The binder covers a mostly helical surface of a bacterial PIG-L family deacetylase, where small and aliphatic residues lie among charged side chains. It is a 68-residue minibinder with three helices. All structures here are generated by a model, and all effects on binding are predicted from those interfaces rather than measured.

Target sequence: MNEPMRVLVLSPHTDDGEFGCGGTIAKLIAGGHDVHYVAFSAAEKSVPDDLPSDILRTEVIAATGILSIPRENLRVLDFEVRDFPRLRQDILEVMVQLQQELDPQVVFLPSTSDTHQDHQTVSAEGFRAFKRTTLLGYELPWNNLTFTTGAFALLEQDHVELKIAALAAYESQADRSYSSPEFIRSLARVRGTQVGAEYAETFEAIRYIF

Starting binder: SEEEKKEEGMEFTEEELQAIKSAIERIIARKGLSEKSQKIVWDNLDKRKERNRKRRREIERRQAARRQ

Here is the predicted structure of the unmutated complex.
């Protein structure tokens, strides 16, 4: 029934993609799909002084490895954090190249209602670059005052636990309350309730092609 | 094979595999995973190690064939 899909996850900063769609990534990998992960920056968050300044590059390898994303499908770029609006044209050009190289059938990116300027840039330029592609906007609740729940990935417990494990690989970020297992599990429970499932991740359906 | 060629230069290094292993150990120590999910993450890591072993054996086999 299911041919392998080519799937692209766009993460403005490392961990955004795992938080927004880590359970869905785990499900897609288990289903044999070809999942690519692109982080546009690995320097978004403060790194404690006693850790290497580039520790997020090591941590994203561990996180995506836990999700079983092939190493060759991981790209980590070095766009300047909080400066993506100024770098918009360069970001668009990377996405045009990704379209040419991957021809993805589904792209995950931040929702159009995300309030962070870097996330807004990735979402807006993604809409321009992937013109004939299903675009699903993931939620990051601390950035989403509103969010349209238009698409759902139904998840099993192991998908949610793989998401928890992937996010826990970011040790430099361990103090964030929203990376706790309890928060991640609870959000998946809330979204599962909307569609009669135990767990789900939800997305804005920016464009859906079936 | 084309699949082996596509993956040949993009294997996890031993240092990367150790980083993944250490992350799993820390997560289990925090009791953040069920026993079923612990098995899943360990099985996934073992698959990556076996993929590295198979790739190493294939490289050695190709090198031996070229010398013969």
């Amino acid at each position: 029934m299911n041919e392998p899909m080519r799937v692209l996850v766009l993460s403005p900063h490392t961990d955004d993609g795992e938080f927004g769609c880590g359970g869905t990534i785990a499900k897609l990998i288990a289903g044999g799909h070809d999942v690519h992960y692109v982080a546009f920056s690995a320097a978004e968050k403060s790194v404690p002084d006693d850790l290497p300044s580039d520790i997020l590059r090591t941590e994203v390898i561990a996180a995506t490895g836990i999700l079983s994303i092939p190493r060759e499908n991981l790209r980590v770029l070095d766009f300047e954090v909080r400066d993506f609006p100024r770098l918009r044209q360069d970001i668009l050009e990377v996405m045009v190249q990704l379209q040419q190289e991957l021809d993805p059938q589904v792209v995950f990116l931040p929702s159009t209602s995300d309030t962070h300027q870097d996330h807004q840039t990735v979402s807006a330029e993604g809409f321009r670059a992937f013109k004939r592609t299903t675009l699903l906007g993931y939620e990051l609740p601390w950035n989403n005052l509103t969010f349209t729940t238009g698409a759902f990935a139904l998840l099993e417990q192991d998908h949610v636990e793989l998401k928890i494990a992937a996010l826990a690989a970011y040790e430099s970020q361990a103090d964030r309350s929203y990376s706790s297992p309890e928060f991640i599990r609870s959000l998946a429970r809330v979204r599962g309730t909307q569609v009669g499932a135990e767990y789900a991740e939800t997305f804005e359906a920016i464009r859906y092609i079936f | 094979s084309e699949e082996e060629k596509k993956e040949e230069g993009m294997e996890f290094t031993e240092e990367e595999l150790q980083a993944i292993k250490s992350a799993i150990e820390r997560i289990i120590a925090r009791k953040g995973l069920s026993e079923k999910s612990q098995k899943i993450v360990w099985d996934n890591l073992d698959k990556r190690k076996e993929r590295n072993r198979k790739r190493r054996r294939e490289i050695e086999r190709r090198q031996a064939a070229r010398r013969q």

Each variant alters the incumbent, the best binder so far, and its substitutions are carried forward only if it ranks higher.

The first variant, L33→K, changes a loop leucine that rests against target E161 and A165. Following this substitution, the binder is predicted to bind less tightly. No reliable pose emerges, so a need for nonpolar packing here is only an inference.

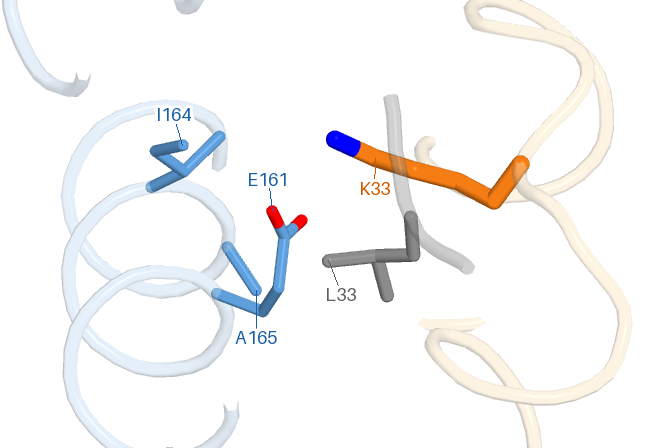
L33→K is shown with the old side chain gray, the new one orange, and target E161, I164 and A165 blue. Dashes in these pictures mark polar contacts in a single prediction; only those that persist from model to model count as bonds in the text.

In helix 2, I27→Y replaces an isoleucine lying on target A165 and A168. Predicted binding drops. The variant cannot be placed with confidence; the ring may be too bulky for so close an approach to the target helix.

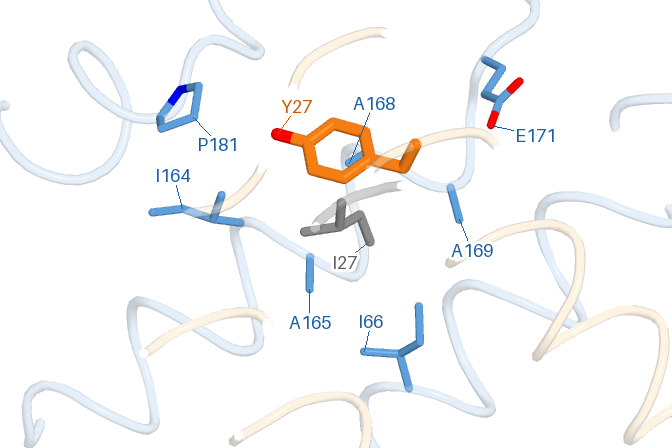
I27→Y is shown near target I164, A165, A168 and A169.

Consider I27→V/S37→Q, which shortens that isoleucine and lengthens a helix 3 serine hydrogen-bonded to target E161. The pair hurts modelled binding. The pose is uncertain, and either reduced packing or a disturbed hydrogen bond could be responsible.

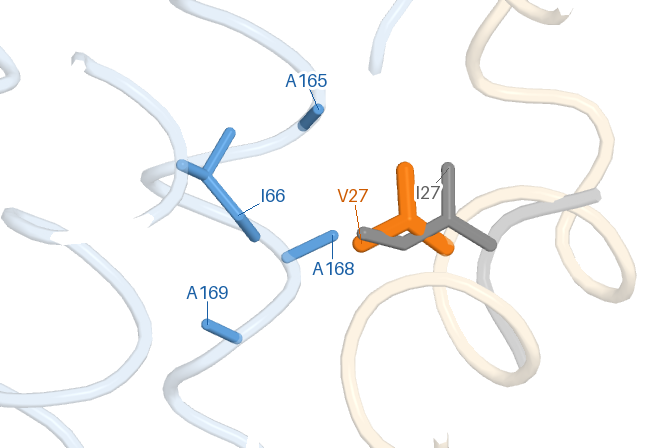
I27→V is overlaid on the earlier pose, beside target I66, A165, A168 and A169.

M10→Y exchanges a helix 1 methionine that touches target E72. The resulting binder is expected to bind about as tightly as the incumbent, which stays. Tyrosine finds no lasting contact, suggesting that the methionine contact contributes little.

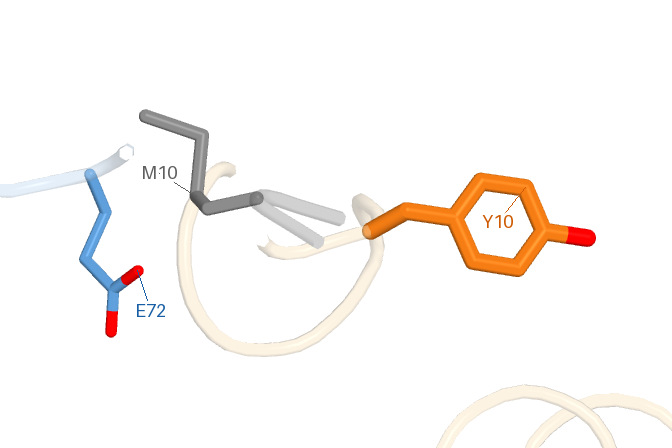
M10→Y is shown beside target E72.

I27→R/R51→K alters both the isoleucine over target A165 and A168 and a helix 3 arginine that forms a salt bridge with target E72. Computed binding drops, and no dependable pose results. A charge may be poorly suited to the alanine surface, although neither substitution is isolated.

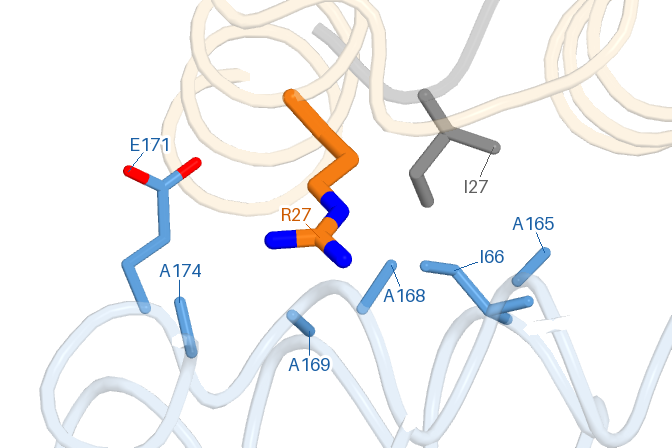
I27→R is shown near target A165, A168, A169 and E171.

Take E11→V, at a loop glutamate that only grazes target R71. It helps predicted binding, and the variant becomes the incumbent. Valine likewise only brushes R71, while binder V41 gains packing on target L162 and binder L33 loses target A165. These contacts do not readily explain the gain.

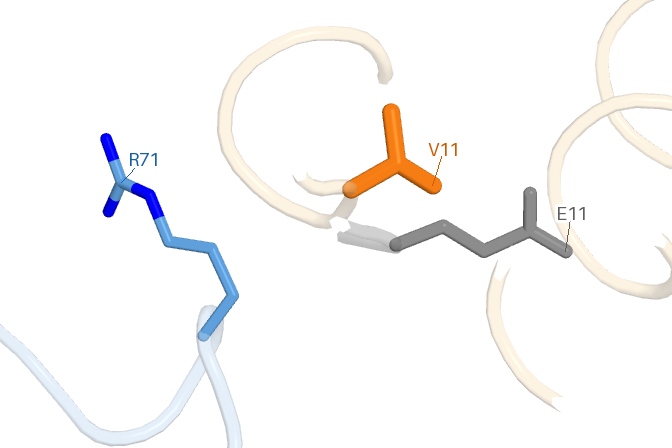
E11→V is shown beside target R71.

I20→V/S37→N changes a helix 2 isoleucine seated on target A62 and G65, together with the serine bonded to target E161. This variant is predicted to bind less tightly. N37 keeps that bond and adds contacts with target D158 and L162, but V20 moves to target I61, and binder A23 and I24 lose target A169 and I66, respectively. Looser packing along helix 2 may outweigh the additions.

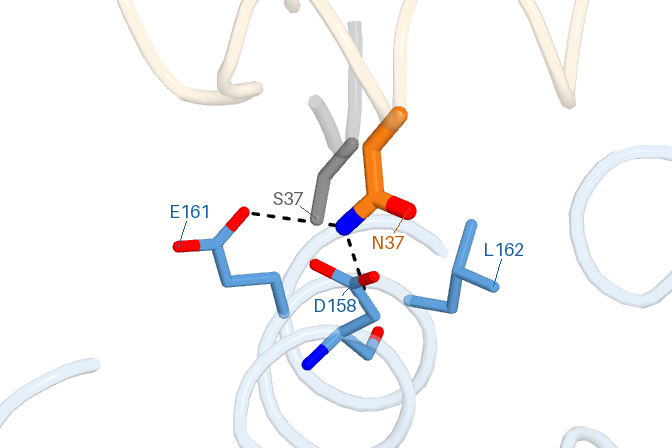
S37→N is shown with target D158, E161 and L162.

L33→K is now made on the V11 incumbent, where the leucine packs against target E161 alone. Predicted binding drops sharply. With no trustworthy pose in either background, the likeliest reading is that a nearby glutamate does not make lysine a substitute for leucine's nonpolar bulk.

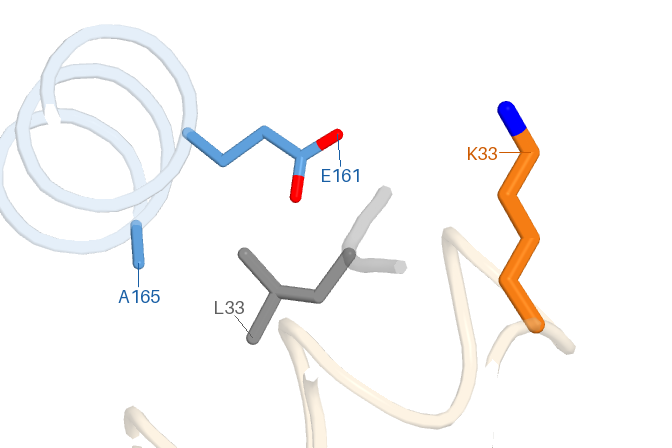
L33→K is overlaid on the earlier pose, beside target E161 and A165.

Consider I24→M, at a helix 2 isoleucine that meets target I66. It hurts computed binding and leaves the placement unresolved. Both residues are hydrophobic, so the compact, branched shape may be what matters.

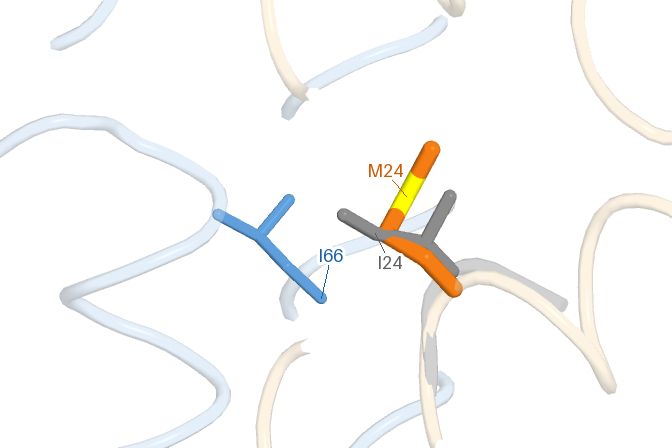
I24→M is shown beside target I66.

R51→K replaces the arginine that lies against target P70 and pairs with target E72. The variant is expected to bind about as tightly as the incumbent and is not retained. Lysine holds no steady contact, which suggests that the salt bridge is dispensable and points to I27→R as the costlier half of the earlier pair.

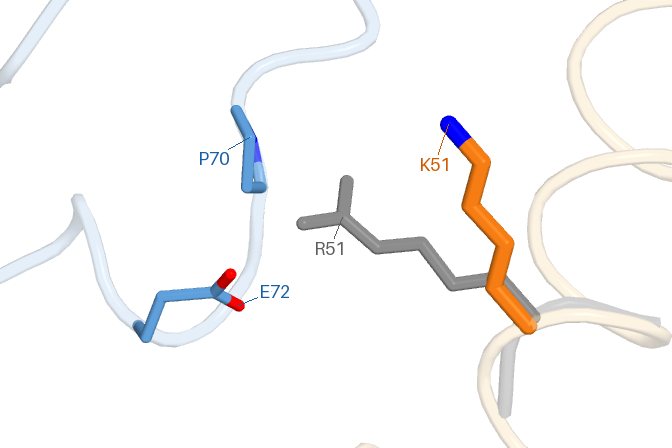
R51→K is shown with target P70 and E72.

F12→P removes a loop phenylalanine that leans on target I61 and R71. Modelled binding drops. Proline makes no persistent contact, the pose shifts, and binder E16, I20 and A23 lose their packing on target I61, A62 and A169, respectively, although other contacts form. The ring probably helps hold helix 2 in register.

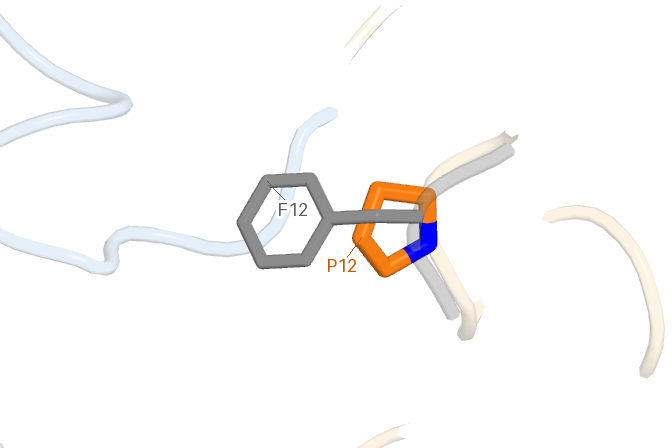
F12→P is shown with the old binder laid onto the new pose.

Take I20→M/R55→L, which changes the isoleucine on target A62 and G65 and a helix 3 arginine paired with target E72. It helps predicted binding greatly, and both substitutions enter the incumbent. M20 keeps both partners and reaches target I66, whereas L55 has no stable contact. Binder F12, R26 and I27 gain contacts, while binder E16 loses a salt bridge and N44 a hydrogen bond. The longer, flexible methionine plausibly covers this nonpolar patch better, but the credit cannot be divided between the substitutions.

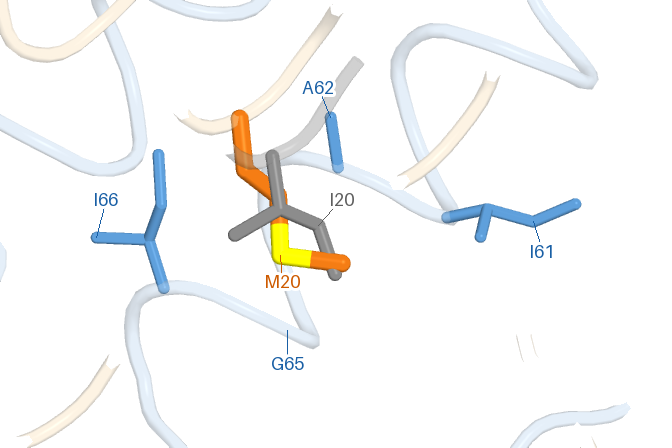
I20→M is shown with target I61, A62, G65 and I66.

A23→Y enlarges a helix 2 alanine facing target A168 and A169. Following it, the binder is predicted to bind far less tightly. Tyrosine touches target E59, A62, A169 and E171, but binder F12, M20 and R26 each lose their newly acquired contact. The ring may wedge the two surfaces apart.

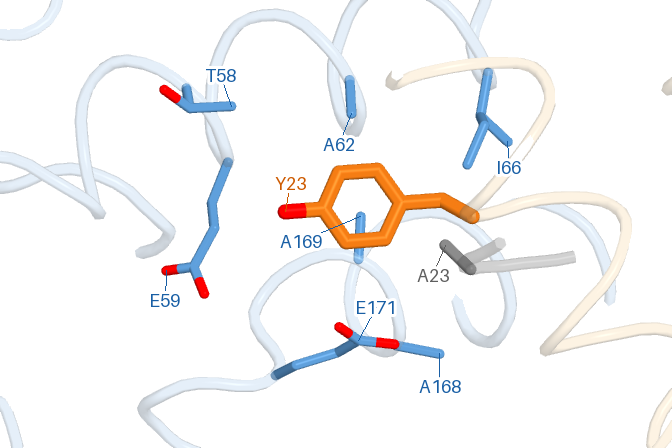
A23→Y is shown near target E59, A62, A169 and E171.

E16→Q/S37→E alters a helix 2 glutamate resting on target I61 and the serine bonded to target E161. Computed binding drops steeply, with no convincing pose. Repulsion between binder E37 and target E161 is plausible, though removing the charge near target R71 could also contribute.

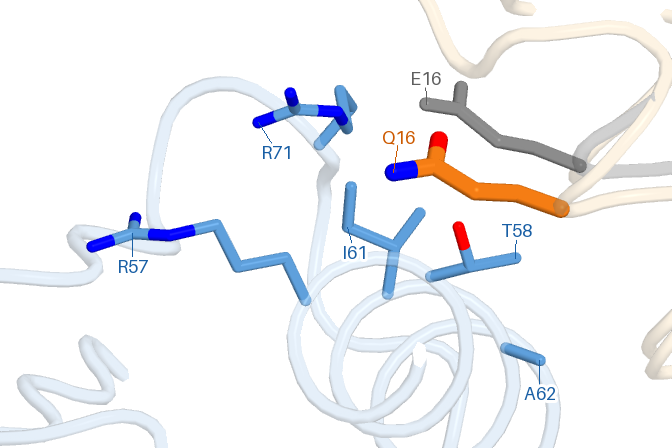
E16→Q is overlaid on the earlier pose, near target R57, I61 and R71.

Consider G9→N/A23→F, at a helix 1 glycine whose backbone hydrogen-bonds to target R71 and the alanine facing target A168 and A169. The pair severely hurts predicted binding. N9 preserves the backbone bond, and F23 spreads onto target A62, I66 and E171, while binder M20 loses target G65 and I66. The resemblance to A23→Y suggests crowding by the ring, without excluding a cost from N9.

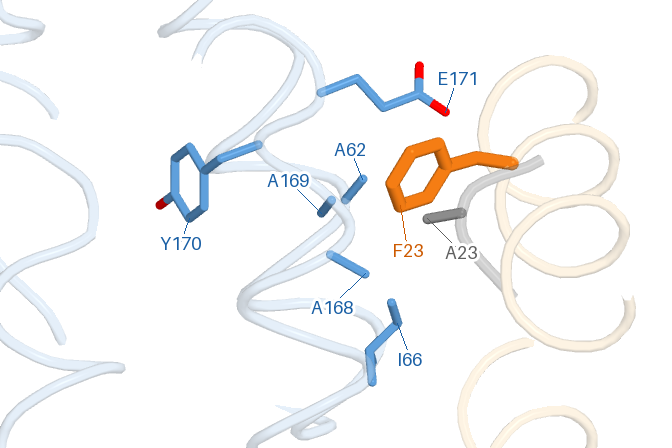
A23→F is shown near target A62, I66, A168, A169 and E171.

R48→V replaces a helix 3 arginine that now only skims target G65 and S68. This variant is predicted to bind more tightly and becomes the incumbent. Valine settles against target S68, binder E16 regains its salt bridge to target R71, and binder K36 and V41 engage target Q157 and E161, although binder G9 and I27 lose contacts. A compact side chain may let helix 3 seat more comfortably.

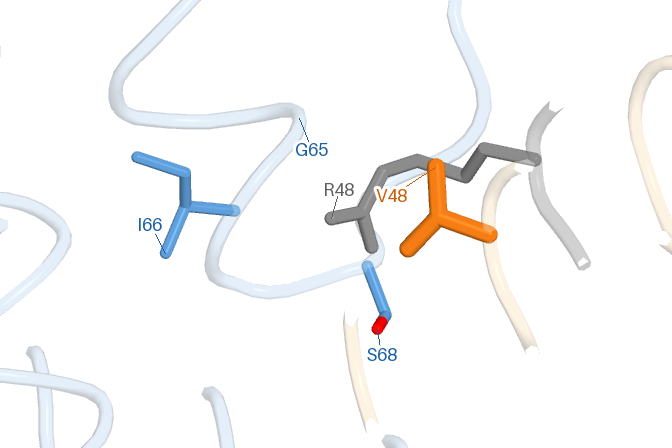
R48→V is shown with target G65, I66 and S68.

E16→F/I24→V changes the glutamate contacting target I61 and R71 and the isoleucine on target I66. Modelled binding drops markedly, and the pose is undetermined. Phenylalanine cannot form the salt bridge and valine has less reach, so either could account for the result.

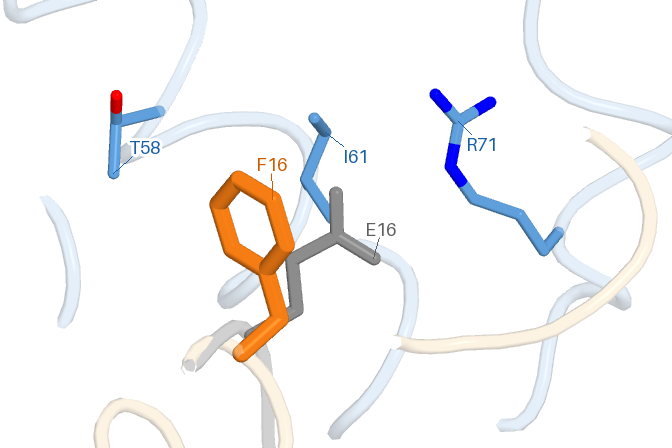
E16→F is shown with target T58, I61 and R71.

The best design overall carries E11→V/I20→M/R48→V/R55→L. Its interface is modelled with confidence, and its predicted binding is far better than that of the start.

Final binder: SEEEKKEEGMVFTEEELQAMKSAIERIIARKGLSEKSQKIVWDNLDKVKERNRKLRREIERRQAARRQ

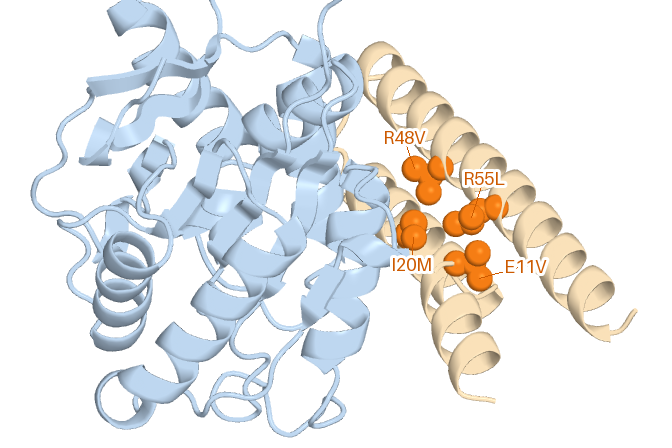
The final complex is shown with the target pale blue, the binder pale orange, and side chains that differ from the start as orange spheres.

The predictions favor a binder that fits nonpolar side chains closely onto target I61, A62, G65, I66, A168 and A169. On the binder, this means an aromatic ring at 12, a small residue at 23, isoleucines at 24 and 27, and methionine at 20, whose benefit is seen only alongside L55. Leucine is preferred to lysine at 33, despite making no steady contact in the final model, and valine is preferred to the original charged residues at 11 and 48.

Around this core, the favored design pairs binder S37 with target E161 and binder E16 with target R71, though neither position is varied alone. Contacts with target E72 appear expendable. The predictions argue against rings at 23 or 27, proline at 12, methionine at 24 and, more tentatively, charge at 27 or longer side chains at 37. Above all, they disfavor added bulk that gains contacts for one residue at the expense of its neighbors' packing.